# A helical minibinder on a Micromonospora VOC domain

The starting design is an 85-residue minibinder lying across the strands and loops of its target, a VOC domain-containing protein from Micromonospora.

Target: MTISNAVTWFEIGTERPDEAQRFYGDLFGWRFTEEGTGETSYRTTEGAGAGIGGAIRGTAGTGPNYAIFYVQVTDVAETCRRAEAAGGKVVVPVKTNPNGLTLAHLLDPAGNHVGVFAPPPAGA

Starting binder: GLSLAELFALLFKGNPIVILSGAFGLYYELNKLKKRGDSIEDLKKYFEEFKEDFREKFKDIDDKEFIEEAFDMFEDVFERVIKNR

Predicted complex (target, then binder):
Amino acid sequence: MTISNAVTWFEIGTERPDEAQRFYGDLFGWRFTEEGTGETSYRTTEGAGAGIGGAIRGTAGTGPNYAIFYVQVTDVAETCRRAEAAGGKVVVPVKTNPNGLTLAHLLDPAGNHVGVFAPPPAGA
Amino acid sequence: GLSLAELFALLFKGNPIVILSGAFGLYYELNKLKKRGDSIEDLKKYFEEFKEDFREKFKDIDDKEFIEEAFDMFEDVFERVIKNR
């Protein structure tokens, strides 16, 4: 099978992104970079540099806090169909951004929150 | 090409960040009501209230497409919940 069914990104969704950044920074030494613009709070990190990178997302209190990983797949819509057939649920519908990144959020059958994404097609 | 950090950051330019968390929160609450036995009409009432609360909470965002993008995603979430068994 393809190598792209790997966990390659993580995301911490929180209503208190400043506190989260301080917590993970103090506890694990993670360094963060503000990657968004305007009012959005998206702060990325390479972690300690030996594993995958990820981000803290400010949620502004619009949903529960979460800490999820993203599985990188080749076709998010197909993955979502297969997940539902296997007893999972799609909780954030497939969204393709103008930059070509596609993502969705799932629950596994026990209700664990997981992300899936596909980068823009090769050569895009 | 762009790194994952750049790709995910560009995805969220212009305040789409709260749209995804809102979609997750909406799904979670609608399913709680559905498991409780609430009718489709009660789910619709909650959904309309959720949209109005969302609009009010983010009324100061200077991006006319923001609400449209949010509500498009929230409609997809609502339809998925009422279609699921």
């Amino acid at each position: 099978m393809t190598i792209s069914n790997a966990v390659t990104w993580f995301e911490i969704g929180t209503e208190r992104p400043d506190e989260a950044q301080r917590f993970y920074g103090d506890l694990f030494g993670w360094r963060f970079t503000e990657e968004g613009t305007g009012e959005t709070s998206y702060r990325t990190t390479e972690g300690a540099g030996a594993g995958i990178g990820g981000a803290i997302r400010g949620t502004a209190g619009t949903g529960p806090n979460y800490a999820i990983f993203y599985v990188q797949v080749t076709d998010v819509a197909e993955t979502c169909r297969r997940a539902e057939a296997a007893g999972g649920k799609v909780v954030v519908p497939v969204k393709t951004n103008p930059n070509g990144l596609t993502l969705a959020h799932l629950l596994d059958p026990a209700g664990n929150h997981v992300g899936v994404f596909a980068p823009p097609p090769a050569g895009a | 090409g762009l790194s994952l950090a750049e790709l995910f950051a560009l995805l969220f330019k212009g305040n789409p960040i709260v749209i995804l968390s809102g979609a997750f929160g909406l799904y979670y609450e609608l399913n709680k009501l559905k498991k409780r036995g609430d009718s489709i009409e009660d789910l619709k009432k909650y959904f309309e209230e959720f949209k109005e609360d969302f609009r009010e909470k983010f009324k100061d965002i200077d991006d006319k497409e923001f609400i449209e993008e949010a509500f498009d995603m929230f409609e997809d979430v609502f339809e998925r919940v009422i279609k699921n068994r």

The binder's first helix sets Leu4, Phe8 and Phe12 against a largely aromatic target surface that includes Trp9, Tyr42 and Phe117. Its second helix reaches from target Thr40 to Val91, and its fourth rests on target Pro93. All structures here, and all verdicts on whether binding rises, falls or holds, are computed rather than measured. Substitutions always refer to the binder, and each design is built on and compared with the best design so far.

## The first and fourth helices

Phe8 nestles among target Trp9, Tyr42, Tyr70, Leu101 and Phe117, while Arg80 forms a salt bridge with target Glu84. Would Phe8Leu + Arg80Leu lose grip on the target? Yes, its predicted grip loosens, and no reliable binding pose emerges. Losing the ring, the charge pair or both could be responsible.

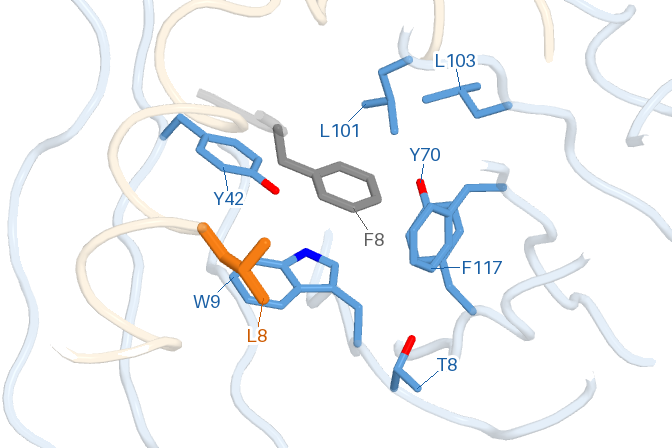
Phe8Leu, overlaid on the earlier pose near target Trp9, Tyr42 and Phe117, with the old side chain gray, the new one orange and target residues blue. In every panel, a dashed line is a polar contact in that particular model; the text goes by what most predictions agree on, which may be fewer bonds.

Val77 rests against target Pro93. After Val77Lys, does the binder hold on more or less avidly? Less avidly, the prediction says, and its placement becomes uncertain. A long, charged side chain probably suits this nonpolar contact poorly.

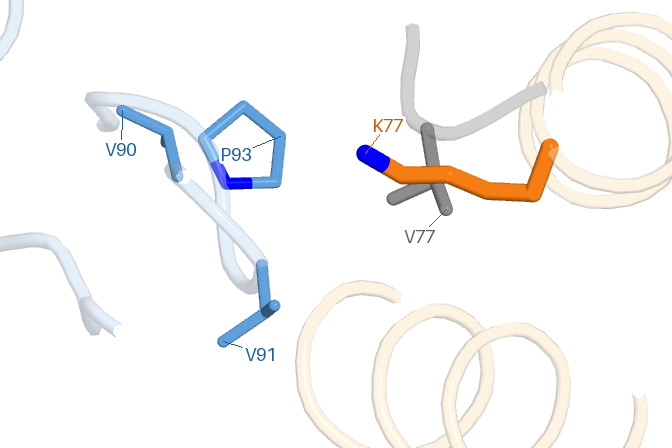
Val77Lys beside target Val90, Val91 and Pro93.

Leu11 touches target Asn97, Leu101 and Leu103; Phe12 touches target Tyr42, Arg57 and Leu103; Asn84 grazes target Lys89. Is Leu11Glu + Phe12Leu + Asn84Met a stronger or weaker binder? Neither; it is predicted to bind equivalently. Glu11 shifts to target Pro98 and Leu12 makes only glancing contact. New packing, including Met84 against target Lys89, may compensate.

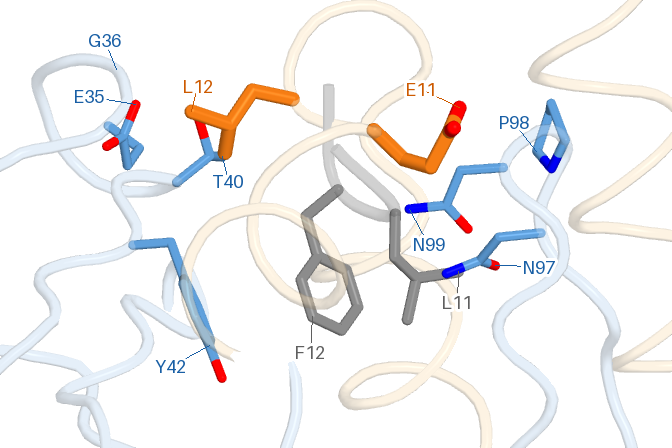
Leu11Glu and Phe12Leu near target Glu35, Thr40 and Pro98.

Phe12 is therefore still in place, and nearby Asn15 brushes target Thr40. Does Phe12Met + Asn15Asp improve or worsen binding? It looks neutral in the model. Met12 keeps the contact with target Tyr42, and Asp15 has no lasting partner. Position 12 seems to tolerate other hydrophobic side chains.

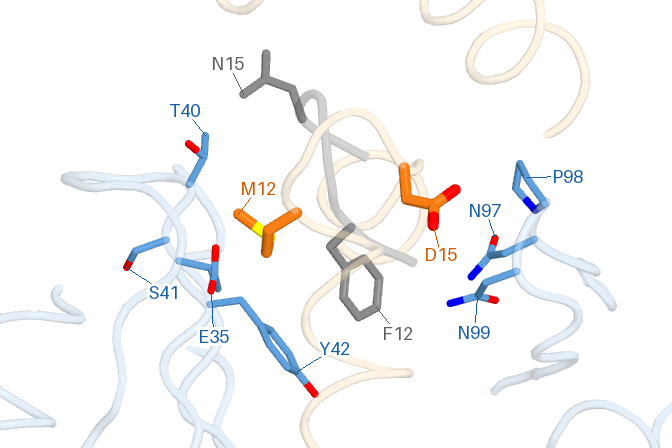
Phe12Met and Asn15Asp near target Thr40 and Tyr42.

## Along the target's strand from Lys89 to Val92

Leu20 sits against target Val92 and Leu103, and Asn84 only skims target Lys89. What is the outcome of Leu20Ile + Asn84Asp? Predicted binding improves, making this the best design so far. Ile20 keeps the same partners, while Asp84 forms a salt bridge with target Lys89. That charge pair is a plausible cause, though neither substitution is tested alone.

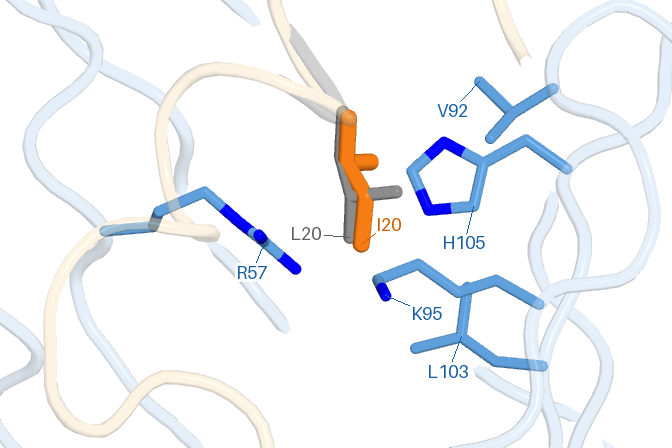
Leu20Ile beside target Val92 and Leu103.

Leu4 lies against target Thr8, Trp9 and Phe117, and Val77 against target Pro93. Might Leu4Ala + Val77Glu bind more poorly? Yes, far poorer binding is expected, with no dependable pose. Alanine likely leaves a gap beside the aromatic rings, while glutamate puts charge on a nonpolar contact.

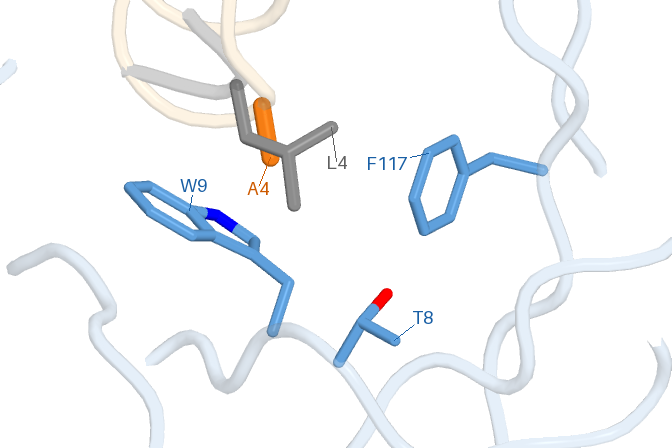
Leu4Ala beside target Thr8, Trp9 and Phe117.

Phe24 contacts target Pro64, Tyr66, Val91 and His113, and Val77 still covers target Pro93. Would Phe24Gln + Val77Ala lose grip? Yes, the modelled grip loosens and the pose is uncertain. Every replacement of Val77 has come with a loss, so Gln24 need not be the cause.

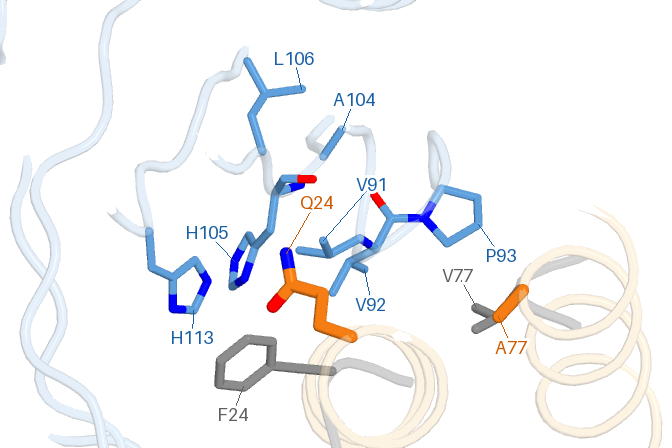
Phe24Gln and Val77Ala, overlaid on the earlier pose near target Val91, Pro93 and His113.

## Around the target's Glu35, Thr40 and Arg57

Ala9 touches target Glu35, and Asp76 touches target Pro93. After Ala9Tyr + Asp76Val, is binding more or less avid? Less avid, by prediction, and the binder finds no convincing placement. Tyrosine may be too bulky here, but the loss of Asp76 could matter as much.

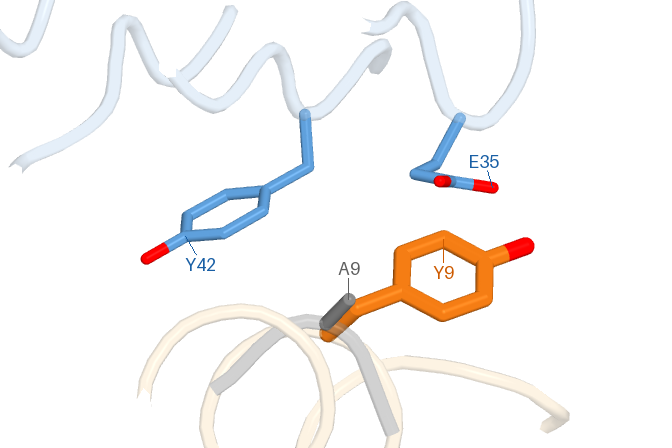
Ala9Tyr near target Glu35 and Tyr42.

Ile17 lies against target Thr40, Tyr42 and Arg57, with a backbone hydrogen bond to that arginine. Is Ile17Asn stronger or weaker than the best design so far? Stronger, as computed, and it is carried forward. Asn17 adds hydrogen bonds to target Arg57 and to the backbone of target Thr40 and Ser41. Its amide can both donate and accept hydrogen bonds, apparently satisfying polar groups that isoleucine only covered.

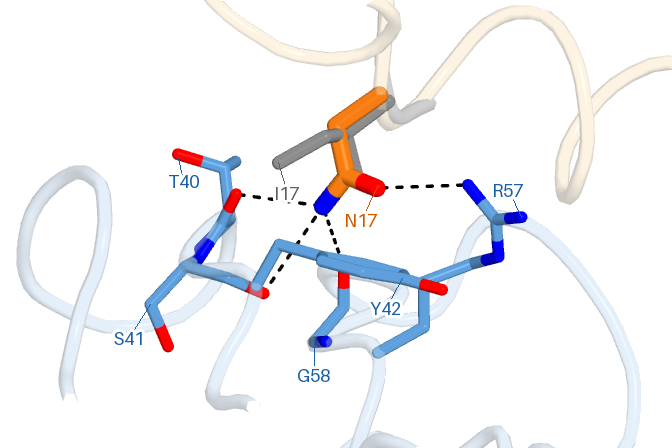
Ile17Asn among target Thr40, Ser41 and Arg57.

Leu11 now meets target Asn97 and Leu103, Phe24 retains its patch around target Tyr66, and Phe58 leans on target Ala60 and Thr62. Does Leu11Phe + Phe24Glu + Phe58Tyr improve or worsen binding? It improves predicted binding, and all three stay. Phe11 reaches further, to target Lys95 and Leu101. Glu24 forms a salt bridge with target Arg57 and a hydrogen bond with target His105, while Tyr58 has no consistent contact. The broader packing and the new charge pair may both contribute.

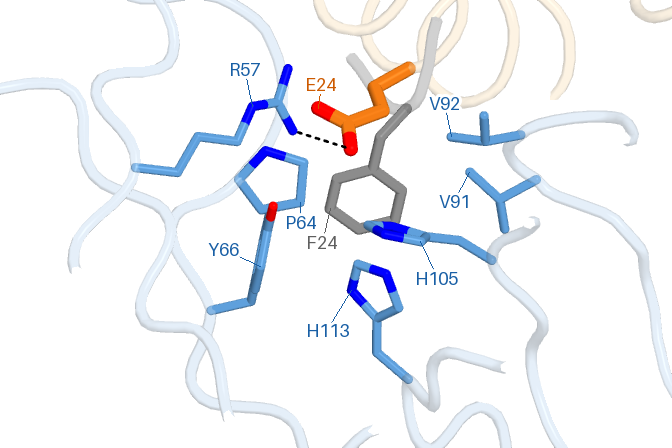
Phe24Glu near target Arg57, Val92 and His105.

Pro16 grazes target Lys95, and Val18 grazes target Thr40. How does Pro16Asp + Val18Leu fare? Computed binding improves, so this becomes the best design so far. Asp16 forms a salt bridge with the lysine, and the longer Leu18 settles against target Glu39 and Thr40. Turning marginal contacts into firm ones probably explains the gain.

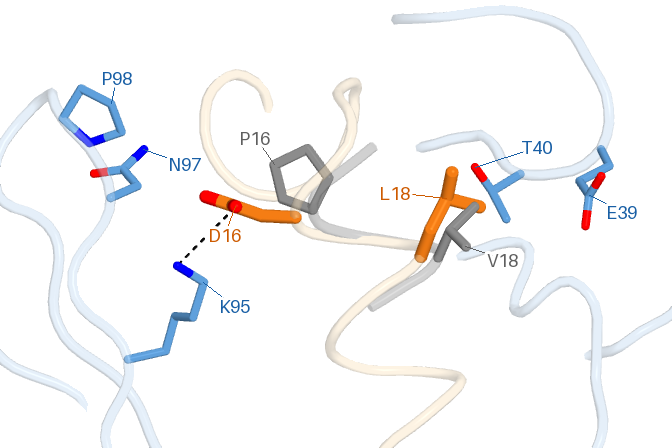
Pro16Asp and Val18Leu near target Lys95, Glu39 and Thr40.

Phe8 fills its aromatic pocket, Lys13 pairs with target Glu35, and Gly25 skims target Thr62 and Gly63. Might Phe8Ile + Lys13Gln + Gly25Asn bind more poorly? Yes, poorer binding is expected. Ile8 keeps target Trp9 and Tyr42 but loses Tyr70, Leu101 and Phe117. Gln13 gives up the salt bridge, and Asn25 finds no stable partner. An underfilled pocket and the missing charge are both plausible causes.

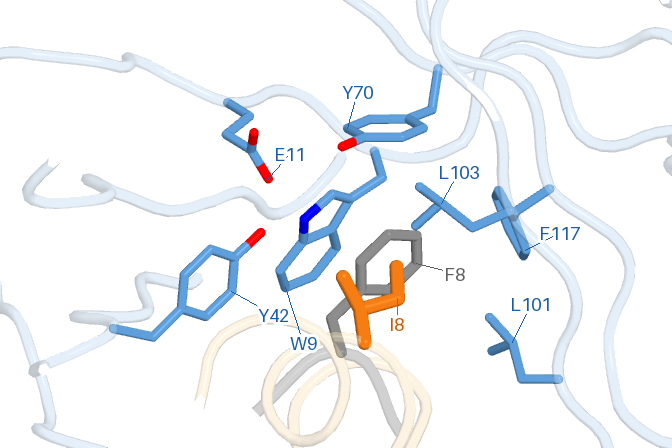
Phe8Ile among target Trp9, Tyr42, Tyr70 and Phe117.

## The target's Lys95 and the loops bordering the site

Asp16 pairs with target Lys95, Tyr28 covers target Pro64 and Val91, and Asp76 touches target Pro93. Would Asp16Leu + Tyr28Val + Asp76Gly lose grip? Yes, the predicted grip weakens. Leu16 touches the lysine without matching its charge, Val28 no longer reaches target Val91, and Gly76 loses contact. Any of these could count, and glycine may also destabilize the helix.

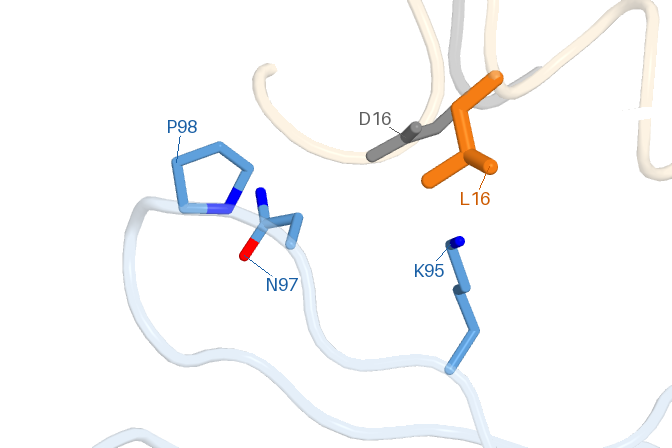
Asp16Leu beside target Lys95, Asn97 and Pro98.

Leu10 rests on target Asn99, and Glu69 makes another salt bridge to target Lys95. After Leu10Asp + Glu69Gln, is binding more or less avid? Apparently neither; the prediction is about the same. Asp10 hydrogen-bonds to target Asn97 and Asn99, while Gln69 hardly reaches the lysine. The changes may cancel, or both may matter little.

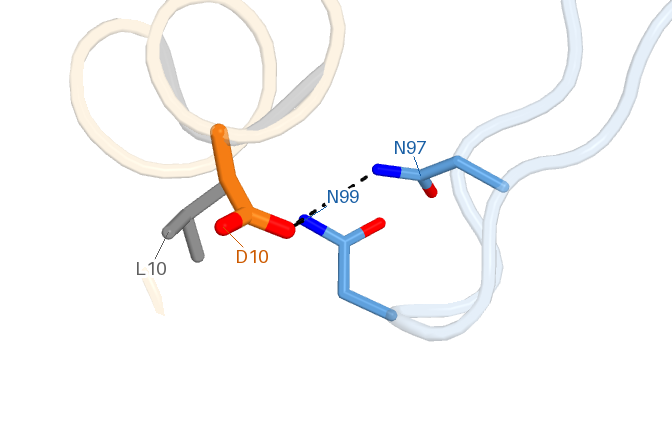
Leu10Asp beside target Asn97 and Asn99.

Ala9 still touches target Glu35, and Glu69 still pairs with target Lys95. Is Ala9Val + Glu69Ala stronger or weaker? Neither; it is modelled as roughly equivalent. Val9 keeps its contact and Ala69 makes none that lasts. The Glu69 salt bridge seems dispensable, perhaps because Asp16 already pairs with that lysine.

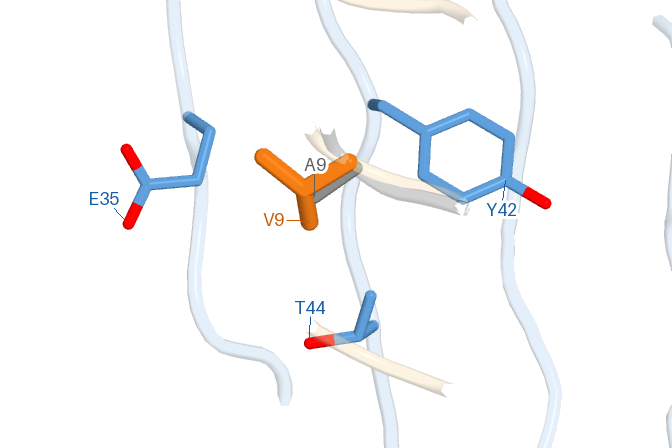
Ala9Val near target Glu35, Tyr42 and Thr44.

Phe8 sits in its pocket by target Trp9, and Leu10 against target Asn99. Does Phe8Tyr + Leu10Phe improve or worsen binding? It worsens predicted binding. Both new residues keep the old partners, so the contacts do not explain the drop. Burying tyrosine's hydroxyl is one possible cost.

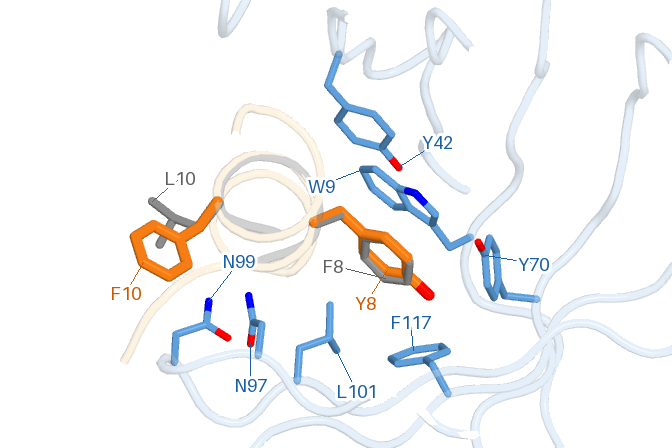
Phe8Tyr and Leu10Phe near target Trp9, Tyr70, Phe117 and Asn99.

Gly25 lightly touches target Thr62 and Gly63, while Lys64, in a binder loop, has no regular target contact. What comes of Gly25Lys + Lys64Pro? Predicted binding improves, and both are kept. Lys25 lies against target Thr62, their backbones sharing a hydrogen bond, though Glu24 loses its bond to target His105. Pro64 stays off the target. Replacing glycine may steady the helix, and proline may stiffen the loop.

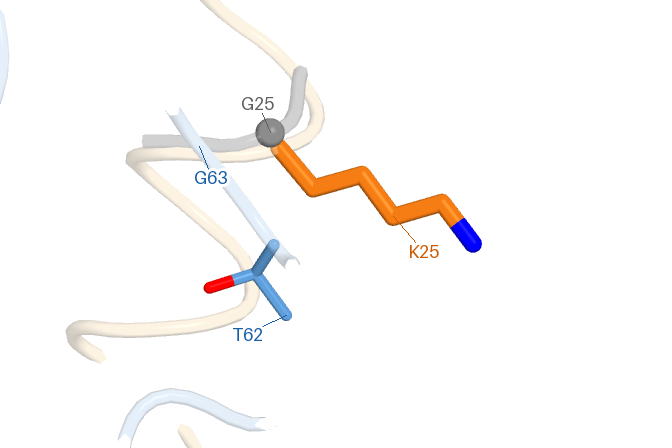
Gly25Lys beside target Thr62 and Gly63.

## What this target wants

That last design is the best overall, predicted to bind far better than the start and with a confidently modelled interface. It carries Leu11Phe + Pro16Asp + Ile17Asn + Val18Leu + Leu20Ile + Phe24Glu + Gly25Lys + Phe58Tyr + Lys64Pro + Asn84Asp.

Final binder: GLSLAELFALFFKGNDNLIISGAEKLYYELNKLKKRGDSIEDLKKYFEEFKEDFREKYKDIDDPEFIEEAFDMFEDVFERVIKDR

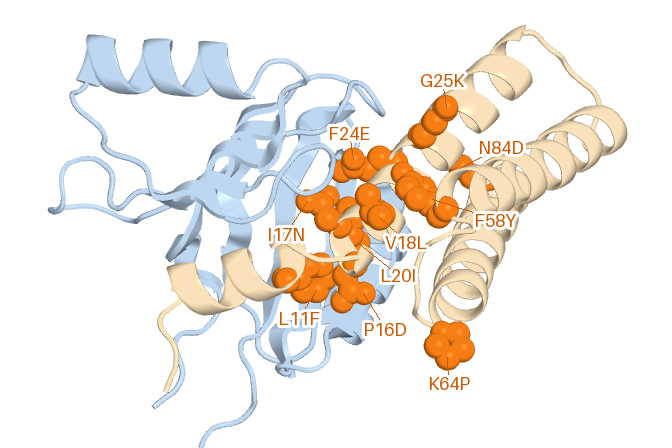
The final complex, with the target pale blue, the binder pale orange and side chains that differ from the start as orange spheres.

The predictions favor hydrophobic anchors: Leu4 and Phe8 in the target's aromatic patch, Phe11 by target Leu101 and Leu103, Ile20 on target Val92, and Val77 on target Pro93. Around these, they favor matched polar groups: Asn17 between target Thr40 and Arg57, Lys13 facing target Glu35, and acidic residues at 16, 24 and 84 facing target Lys95, Arg57 and Lys89. Leu18 and Lys25 add contact with the target's loops. Only Ile17Asn and Val77Lys are tested alone, so the other preferences are less certain.

Binder positions 12 and 69 look tolerant. The models argue against charge at 77 and, more tentatively, against replacing Phe8 or Asp76, shrinking Leu4, Tyr28 or Val77, or putting a large ring at position 9.